# Tuning a nanobody against a Burkholderia DUF3846 protein

The surface in question belongs to a DUF3846 domain-containing protein from Burkholderia. It takes in a stretch of β-strand, neighbouring loops and parts of the helices on either side, with both hydrophobic and charged side chains.

Target sequence: MVEVVRVNAQRETLALEGLTEFEILRALQNAVGGYIQVLRLRDGSIMVANEDGDIRNLPYNALASGLAGDQIVGDVVVMSDAEMRKYMGD

Starting nanobody (VHH, 126 residues): EVQLVESGGGLVQPGGSLRLSCAASGRTYILLTLAWFRQAPGQEREFVAGIKRFTGSTLYADSVRGRFTNSRDNSKNTLYLQMNSLRAEDTAVYYCAATSGRLRLSSITPSQFNYWGQGTLVTVSS

Here is the predicted structure of the unmutated complex.
Amino acid sequence: MVEVVRVNAQRETLALEGLTEFEILRALQNAVGGYIQVLRLRDGSIMVANEDGDIRNLPYNALASGLAGDQIVGDVVVMSDAEMRKYMGD
Amino acid sequence: EVQLVESGGGLVQPGGSLRLSCAASGRTYILLTLAWFRQAPGQEREFVAGIKRFTGSTLYADSVRGRFTNSRDNSKNTLYLQMNSLRAEDTAVYYCAATSGRLRLSSITPSQFNYWGQGTLVTVSS
């Protein structure tokens, strides 16, 4: 399940099924509030975060930071490796 | 997990052209930026050209702008560097690099890239 993990600890499903690659990119960018970076988590899942979050002084995301084992700021998207391959694979 | 393999290097005369290829394999779907770097003897690796996966936006070092063209084939698994109007200063080992992570466009450095090829030698000599 592809989820947006908000800084306020709310989780929301992000619907990517049926979207084109460009629409998926737009959905990910909208969810994180800018251009994206992709982080591989220790459990093999994927976190999509704002690539400029530290420069933009985005707020600390405690839940995302716990998942990543690292300081994460801003809203993020979390998905499985299989989902990443499905939606972002060539 | 991600593997990058360069090819196409060789010896070429000044003013000549050469096309480098970089084949990506493995978990390529996590990659956001593909790039070429080069390293001349006694120098640090320097950025040459990059391409962002989703926008297709290309970035070039000032020293190669107008002479080199970075592109991808439609499979998105092969990166090309077309090098025209080659000069002796272009002599270097050329590396393909890729990242899934943060990229600072104002200061592109080797430390921003997670995956590297072994390099292909380009020699430009008269």

Every structure and binding effect described here came from computer prediction, not experiment. Residues are numbered sequentially along each chain, without an antibody numbering scheme. In each step, a script made substitutions in the incumbent, the best nanobody so far, and the variant was compared with it. The first incumbent was the starting design, which could not be placed reliably on the target.

## 1. R27S + Y29F + L32I + L103V

This variant ranked lower than the start and was dropped. It removed a charge and a hydroxyl from CDR1 and exchanged leucines in CDR1 and CDR3 for β-branched residues. Neither design had a dependable pose, so contacts could not explain the difference.

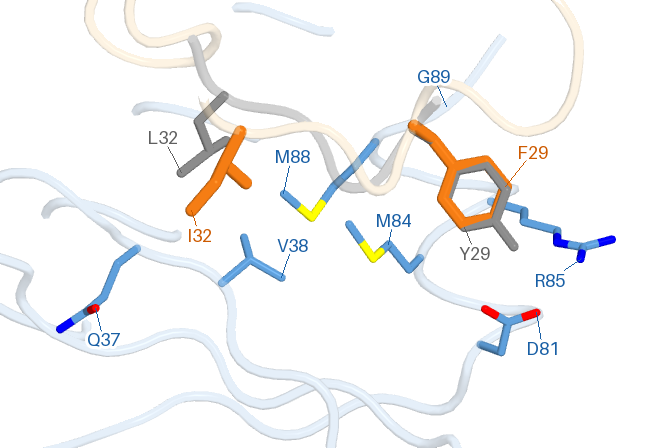
Y29F and L32I near target V38, D81, M84 and M88, with old side chains in gray, new ones in orange and target residues in blue. The close-ups each come from a single predicted structure, whose polar contacts are dashed; a bond that most other predictions lack is treated as absent in the text.

## 2. R27E + I30V + R53S

The result ranked below the start, which stayed the incumbent. Reversing the charge at binder position 27 and removing the CDR2 arginine made the loops less positive, while valine shortened position 30. The binding mode remained undefined.

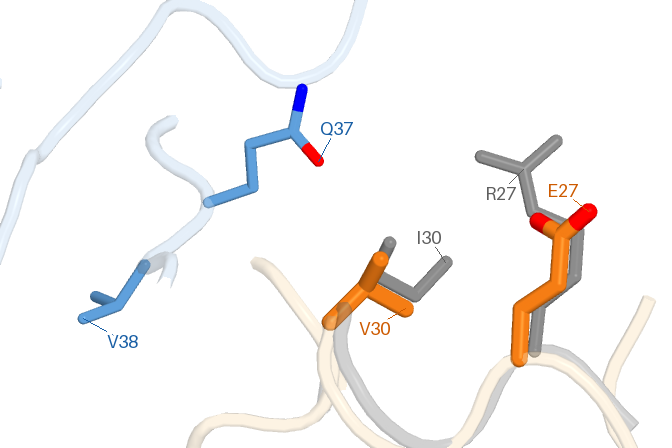
R27E and I30V near target Q37 and V38, with the old binder laid onto the new pose.

## 3. Y29G + L32R + R53H + R104G

These substitutions ranked lower and were discarded. Glycines took the place of two large side chains, probably loosening CDR1 and CDR3, and a charge replaced the hydrophobic binder residue L32. No trustworthy pose emerged to show which change mattered.

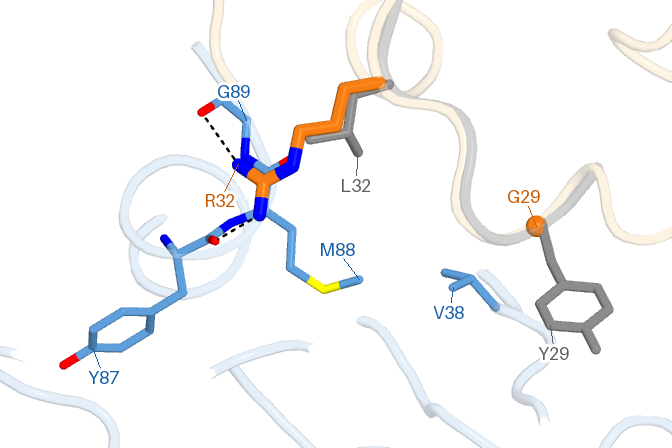
L32R and Y29G near target V38, Y87 and M88, with the old binder laid onto the new pose.

## 4. R53Q + F54L + G101R

The start held its place, as this variant ranked lower. CDR2 lost a positive charge and an aromatic ring, while CDR3 gained an arginine in place of a flexible glycine. Placement on the target was still uncertain.

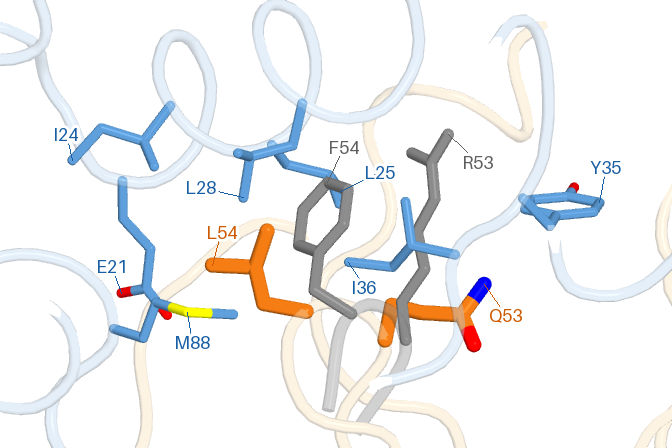
F54L and R53Q near target E21, L25, I36 and M88, with the old binder laid onto the new pose.

## 5. Y29R + R102K

The pair ranked lower and was not kept. Arginine replaced an aromatic residue in CDR1, and lysine preserved the positive charge at binder position 102. There were no reliable contacts to compare.

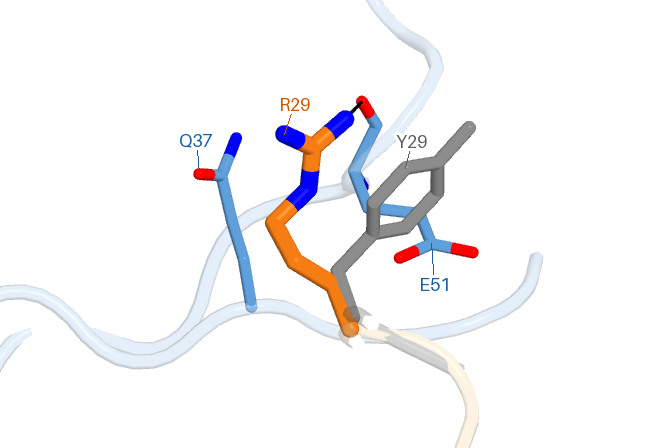
Y29R near target Q37 and E51, with the old binder laid onto the new pose.

## 6. Y29G + I30N + R102K + R104K

This combination ranked below the start and was rejected. It stripped hydrophobic bulk from CDR1 while leaving the charge of CDR3 unchanged, and the nanobody still did not settle into a credible pose.

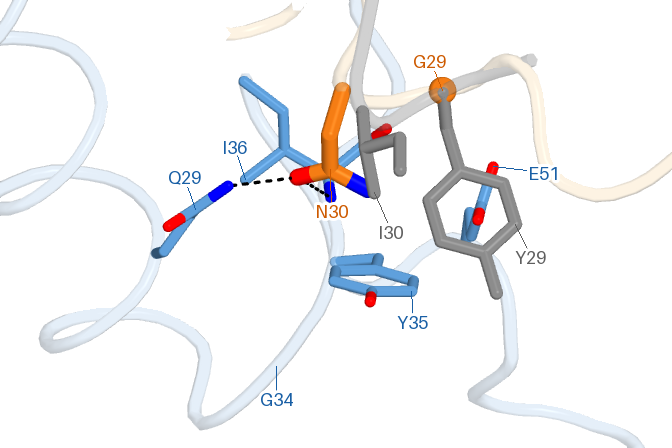
I30N and Y29G near target Q29, Y35, I36 and E51, with the old binder laid onto the new pose.

## 7. R27H + R102Q

The modelled interface improved greatly, and this variant became the incumbent. A defined pose now appeared. In CDR1, H27 lay against target R40 and hydrogen-bonded to it. In CDR3, Q102 rested against target Y35 and I36, with hydrogen bonds to target Q29 and the backbone of I36. Its own backbone bonded to the I36 backbone and to target E51.

Histidine, being mostly neutral, plausibly suited a neighbouring arginine better than another arginine did. The glutamine amide could both donate and accept hydrogen bonds along the strand edge. Simply removing charge from position 27 had not sufficed in step 1, though other substitutions accompanied it there. Since H27 and Q102 arrived together, neither could claim the gain alone.

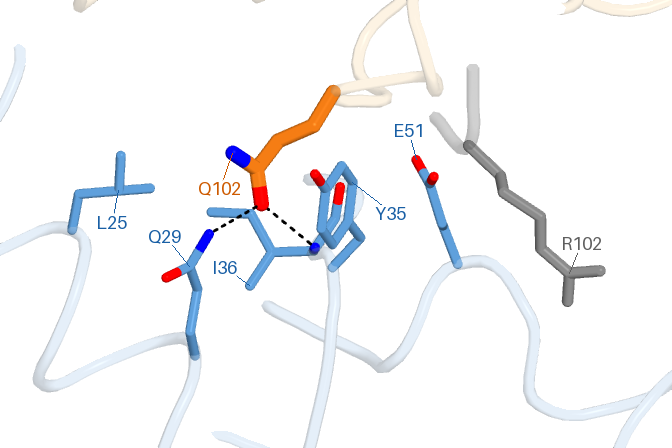
R102Q among target L25, Q29, Y35, I36 and E51, with the old binder laid onto the new pose.

## 8. H27G + R53E + S100A + G101L

This variant ranked far lower, leaving the step 7 design in place. The defined pose was lost. Glycine removed the ring that had met target R40, and glutamate replaced an arginine that had hydrogen-bonded to the backbone of target M88. Binder S100 had paired backbone to backbone with target V38 and offered it a side-chain hydrogen bond, which alanine could not supply. Leucine added bulk where G101 had only grazed target I36, Q37 and E51. Any of these could have contributed.

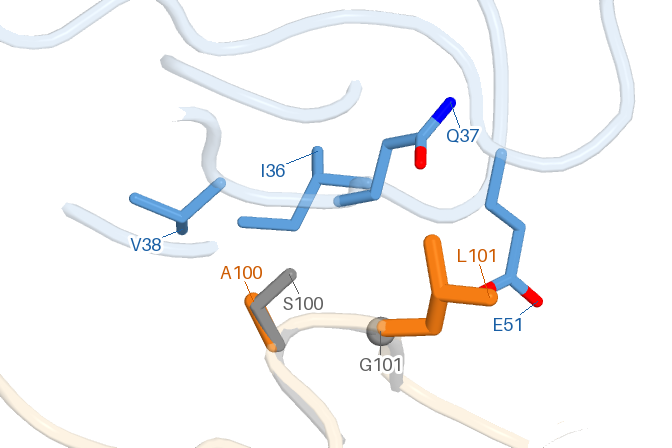
S100A and G101L near target I36, Q37, V38 and E51, with the variant laid onto the earlier design's pose.

## 9. Y29W + K52N + S100T + G101M

The variant ranked higher and took over as the incumbent. Like the tyrosine before it, W29 hydrogen-bonded to target D81 and lay against target M84 and R85, but the larger ring also pressed against D81. T100 preserved serine's hydroxyl and its interactions with target V38. M101 made firm contact with target E51, which glycine had only brushed. Binder K52 had been marginally close to target Y35, and N52 had no lasting partner.

Fuller packing with the hydrogen bonds retained was a reasonable explanation, although no substitution was tested alone.

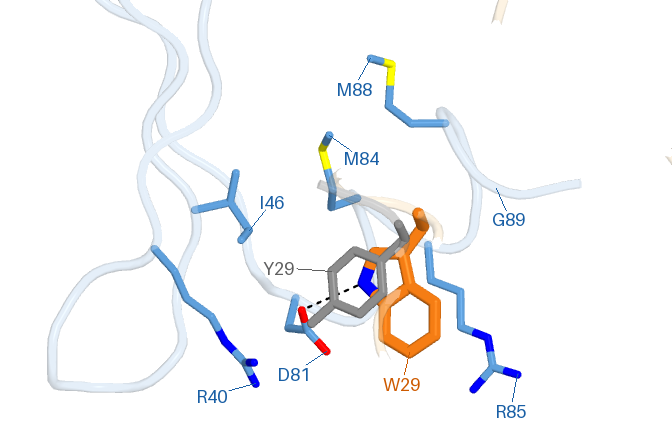
Y29W beside target D81, M84, R85 and M88.

## 10. R53K + F54T + R104K

The modelled interface improved, and all three substitutions were carried forward. Binder position 53 traded its hydrogen bond to the backbone of target M88 for a salt bridge with target D90. Where F54 had contacted target E21, L25 and M88, the smaller T54 kept only L25. K104 stayed against target Y35 but lacked the arginine's salt bridge to target D52.

The design therefore advanced despite giving up contacts. Perhaps a less bulky CDR2 sat more comfortably and let its positive charge reach D90, but the contacts did not settle the cause.

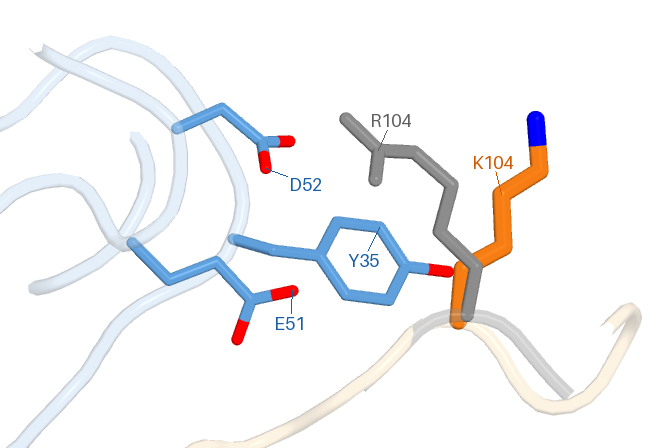
R104K beside target Y35, E51 and D52.

## 11. Q102M + L103S

The modelled interface deteriorated, so the step 10 design stayed. M102 kept the main-chain hydrogen bonds to target I36 and E51 and added contact with target L25. However, it lost glutamine's side-chain bonds to target Q29 and the I36 backbone, suggesting that this pocket favored an amide over a hydrophobic chain of similar size.

S103 retained the backbone bond to target E51, though losing leucine may have had its own cost. Binder K104 gained a salt bridge to target D52, which did not make up the difference.

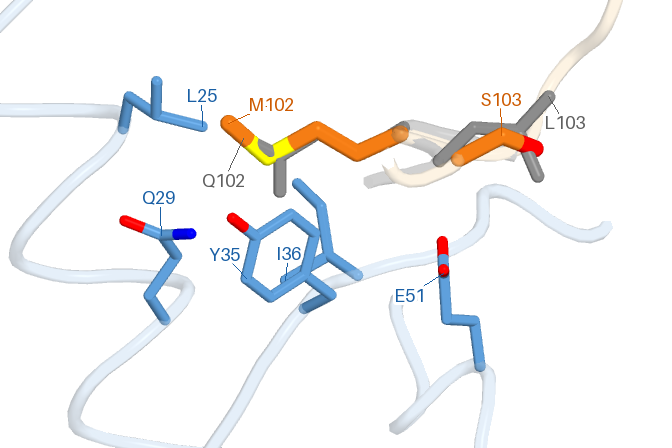
Q102M and L103S beside target L25, Q29, Y35, I36 and E51.

## 12. H27K + I30F + L32W + K104Q

This set ranked much lower and was discarded. No reliable pose remained. Lysine put a positive charge where H27 had bonded to target R40. Binder I30 had sat against target V38, and L32 against target I36 and V38, so large aromatic rings may have crowded that strand. Glutamine also neutralized the lysine lying along target Y35. Repulsion and crowding were both plausible, but could not be separated.

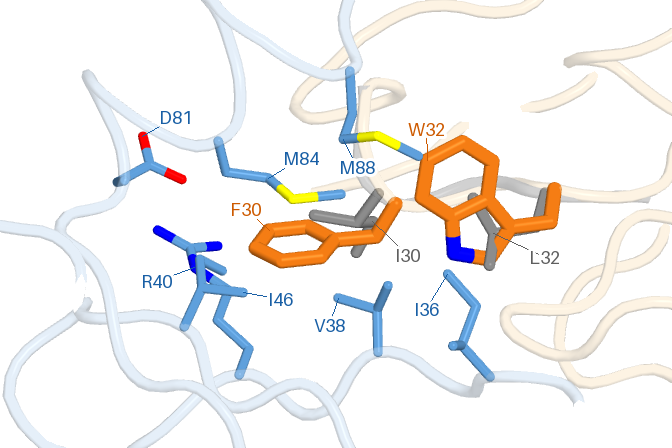
L32W and I30F near target I36, V38, I46 and M84, with the variant laid onto the earlier design's pose.

## 13. I30S + L103Y

The modelled interface deteriorated sharply, and the incumbent was retained. S30 still touched target V38, and Y103 kept the backbone hydrogen bond to target E51, so the contacts alone did not account for the drop. Serine may have covered the valine less well than isoleucine, or tyrosine may have disturbed the shape of CDR3.

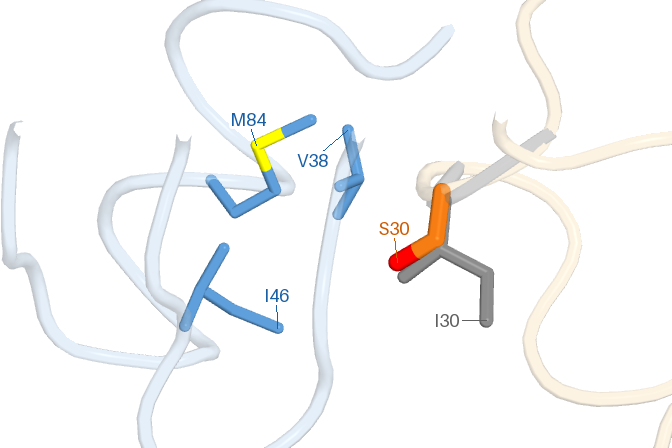
I30S beside target V38, I46 and M84.

## 14. L32Q + T54I + T100Y

Ranking far below the incumbent, this variant was rejected. Its pose could no longer be trusted. Glutamine brought a polar group to the hydrophobic contact with target I36 and V38, and isoleucine enlarged the residue beside target L25. Tyrosine replaced the compact T100, whose hydroxyl and backbone had both bonded to the backbone of target V38. A large ring probably fitted poorly in such close pairing, though its effect was not isolated.

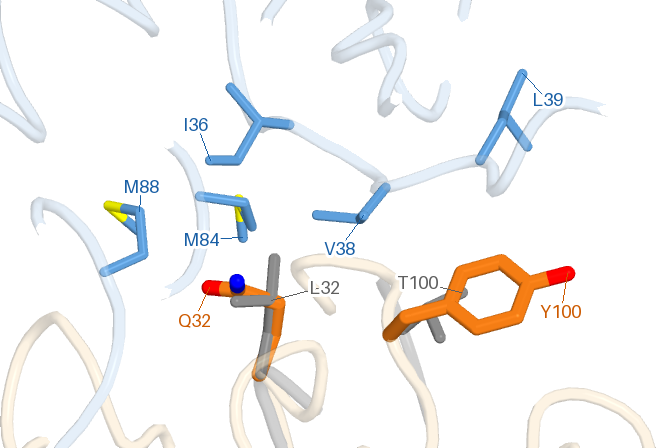
T100Y and L32Q near target I36, V38, L39 and M84, with the variant laid onto the earlier design's pose.

## 15. I30F + K53R + L103Y

The incumbent stayed, because the modelled interface deteriorated severely. Yet F30 kept contact with target V38 and also reached target R40, R53 preserved the salt bridge with target D90, and Y103 held the backbone bond to target E51.

The contacts offered no clear culprit. L103Y was shared with step 13, which made it a suspect, but both variants had also replaced I30.

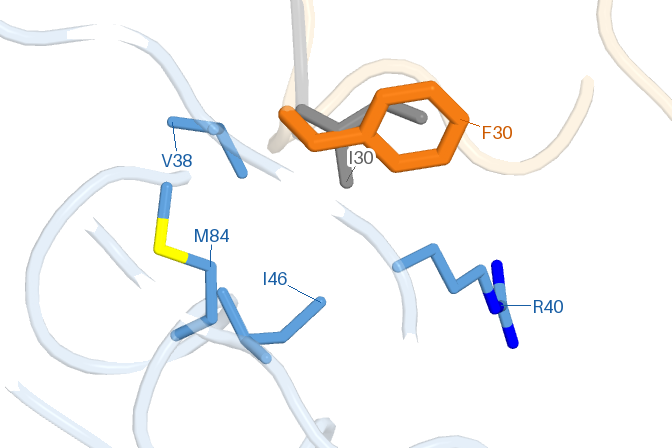
I30F beside target V38, R40, I46 and M84.

## 16. T55S + L103E

This pair ranked lower and was not adopted. In CDR2, S55 lost the threonine's faint contact with target L25. In CDR3, E103 lost the backbone hydrogen bond to target E51 and only skimmed target Y35. Repulsion from the acidic E51 and D52 of the target may have shifted the loop. Binder K104 formed a salt bridge to D52, again without a net benefit.

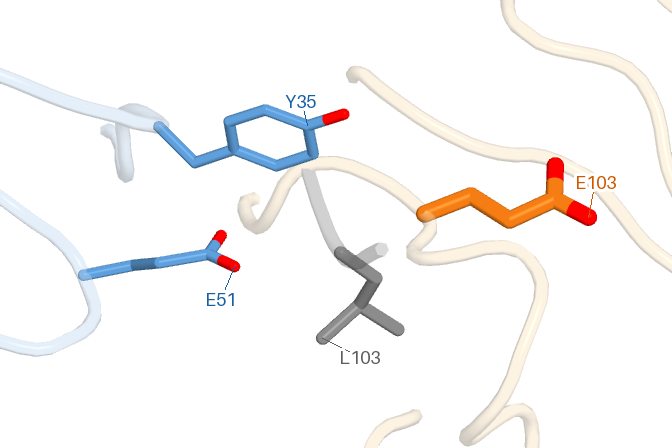
L103E beside target Y35 and E51.

## 17. H27F + T54S + Q102I

The variant ranked far lower and was set aside. It lacked a dependable pose. Phenylalanine could not reproduce the histidine's hydrogen bond to target R40, nor could isoleucine make glutamine's side-chain bonds to target Q29 and the I36 backbone. Serine also removed a methyl group beside target L25. Together with step 11, this suggested that polar groups mattered at these sites.

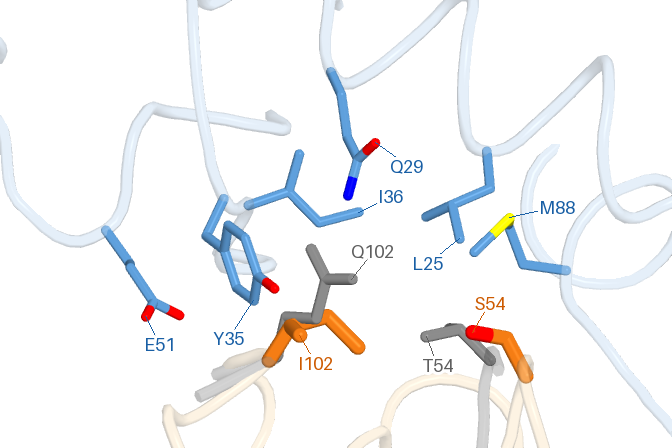
Q102I and T54S near target L25, Q29, Y35 and I36, with the variant laid onto the earlier design's pose.

## The final design and what the target favors

The best design overall came from step 10 and carried R27H + Y29W + K52N + R53K + F54T + S100T + G101M + Q102 in place of R102 + R104K. It ranked far higher than the start, with a moderately confident predicted interface.

Final sequence: EVQLVESGGGLVQPGGSLRLSCAASGHTWILLTLAWFRQAPGQEREFVAGINKTTGSTLYADSVRGRFTNSRDNSKNTLYLQMNSLRAEDTAVYYCAATTMQLKLSSITPSQFNYWGQGTLVTVSS

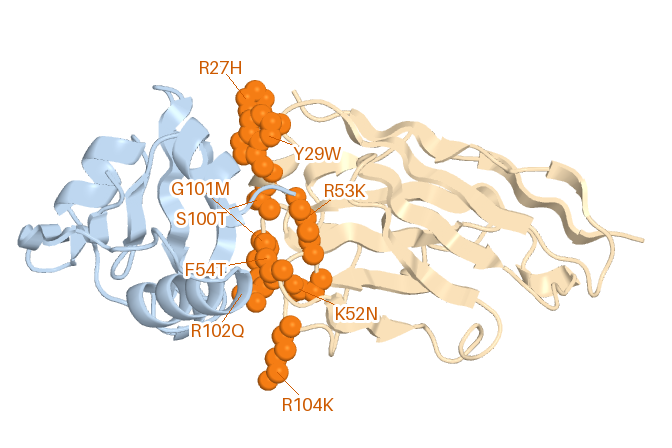
The final complex, with the target in pale blue, the binder in pale orange and side chains that differ from the start as orange spheres.

The predictions favored a binder that paired its CDR3 backbone with the target strand from I36 to V38. That meant a small hydroxyl-bearing residue at binder position 100 and glutamine at 102, bonding to target Q29 and the I36 backbone. Around them, M101 covered target Q37 and E51, L103 bonded to E51 through its backbone, and K104 lay along target Y35.

In CDR1, the models favored histidine at 27 for target R40 and a hydrogen-bonding aromatic at 29 for target D81, M84 and R85. Medium-sized aliphatic residues at 30 and 32 covered target V38 and I36. In CDR2, threonine at 54 met target L25, while a positive charge at 53 joined framework R72 and N74 around target D90.

Variants ranked lower when they carried a positive charge at binder position 27, hydrophobic replacements at 102, aromatics at 30, 32, 100 or 103, polar residues at 30 or 32, or an acid at 53 or 103. Because substitutions always came in groups, these are tendencies in the predictions, and preserving the strand hydrogen bonds and the snug packing around them looked safer than adding bulk there.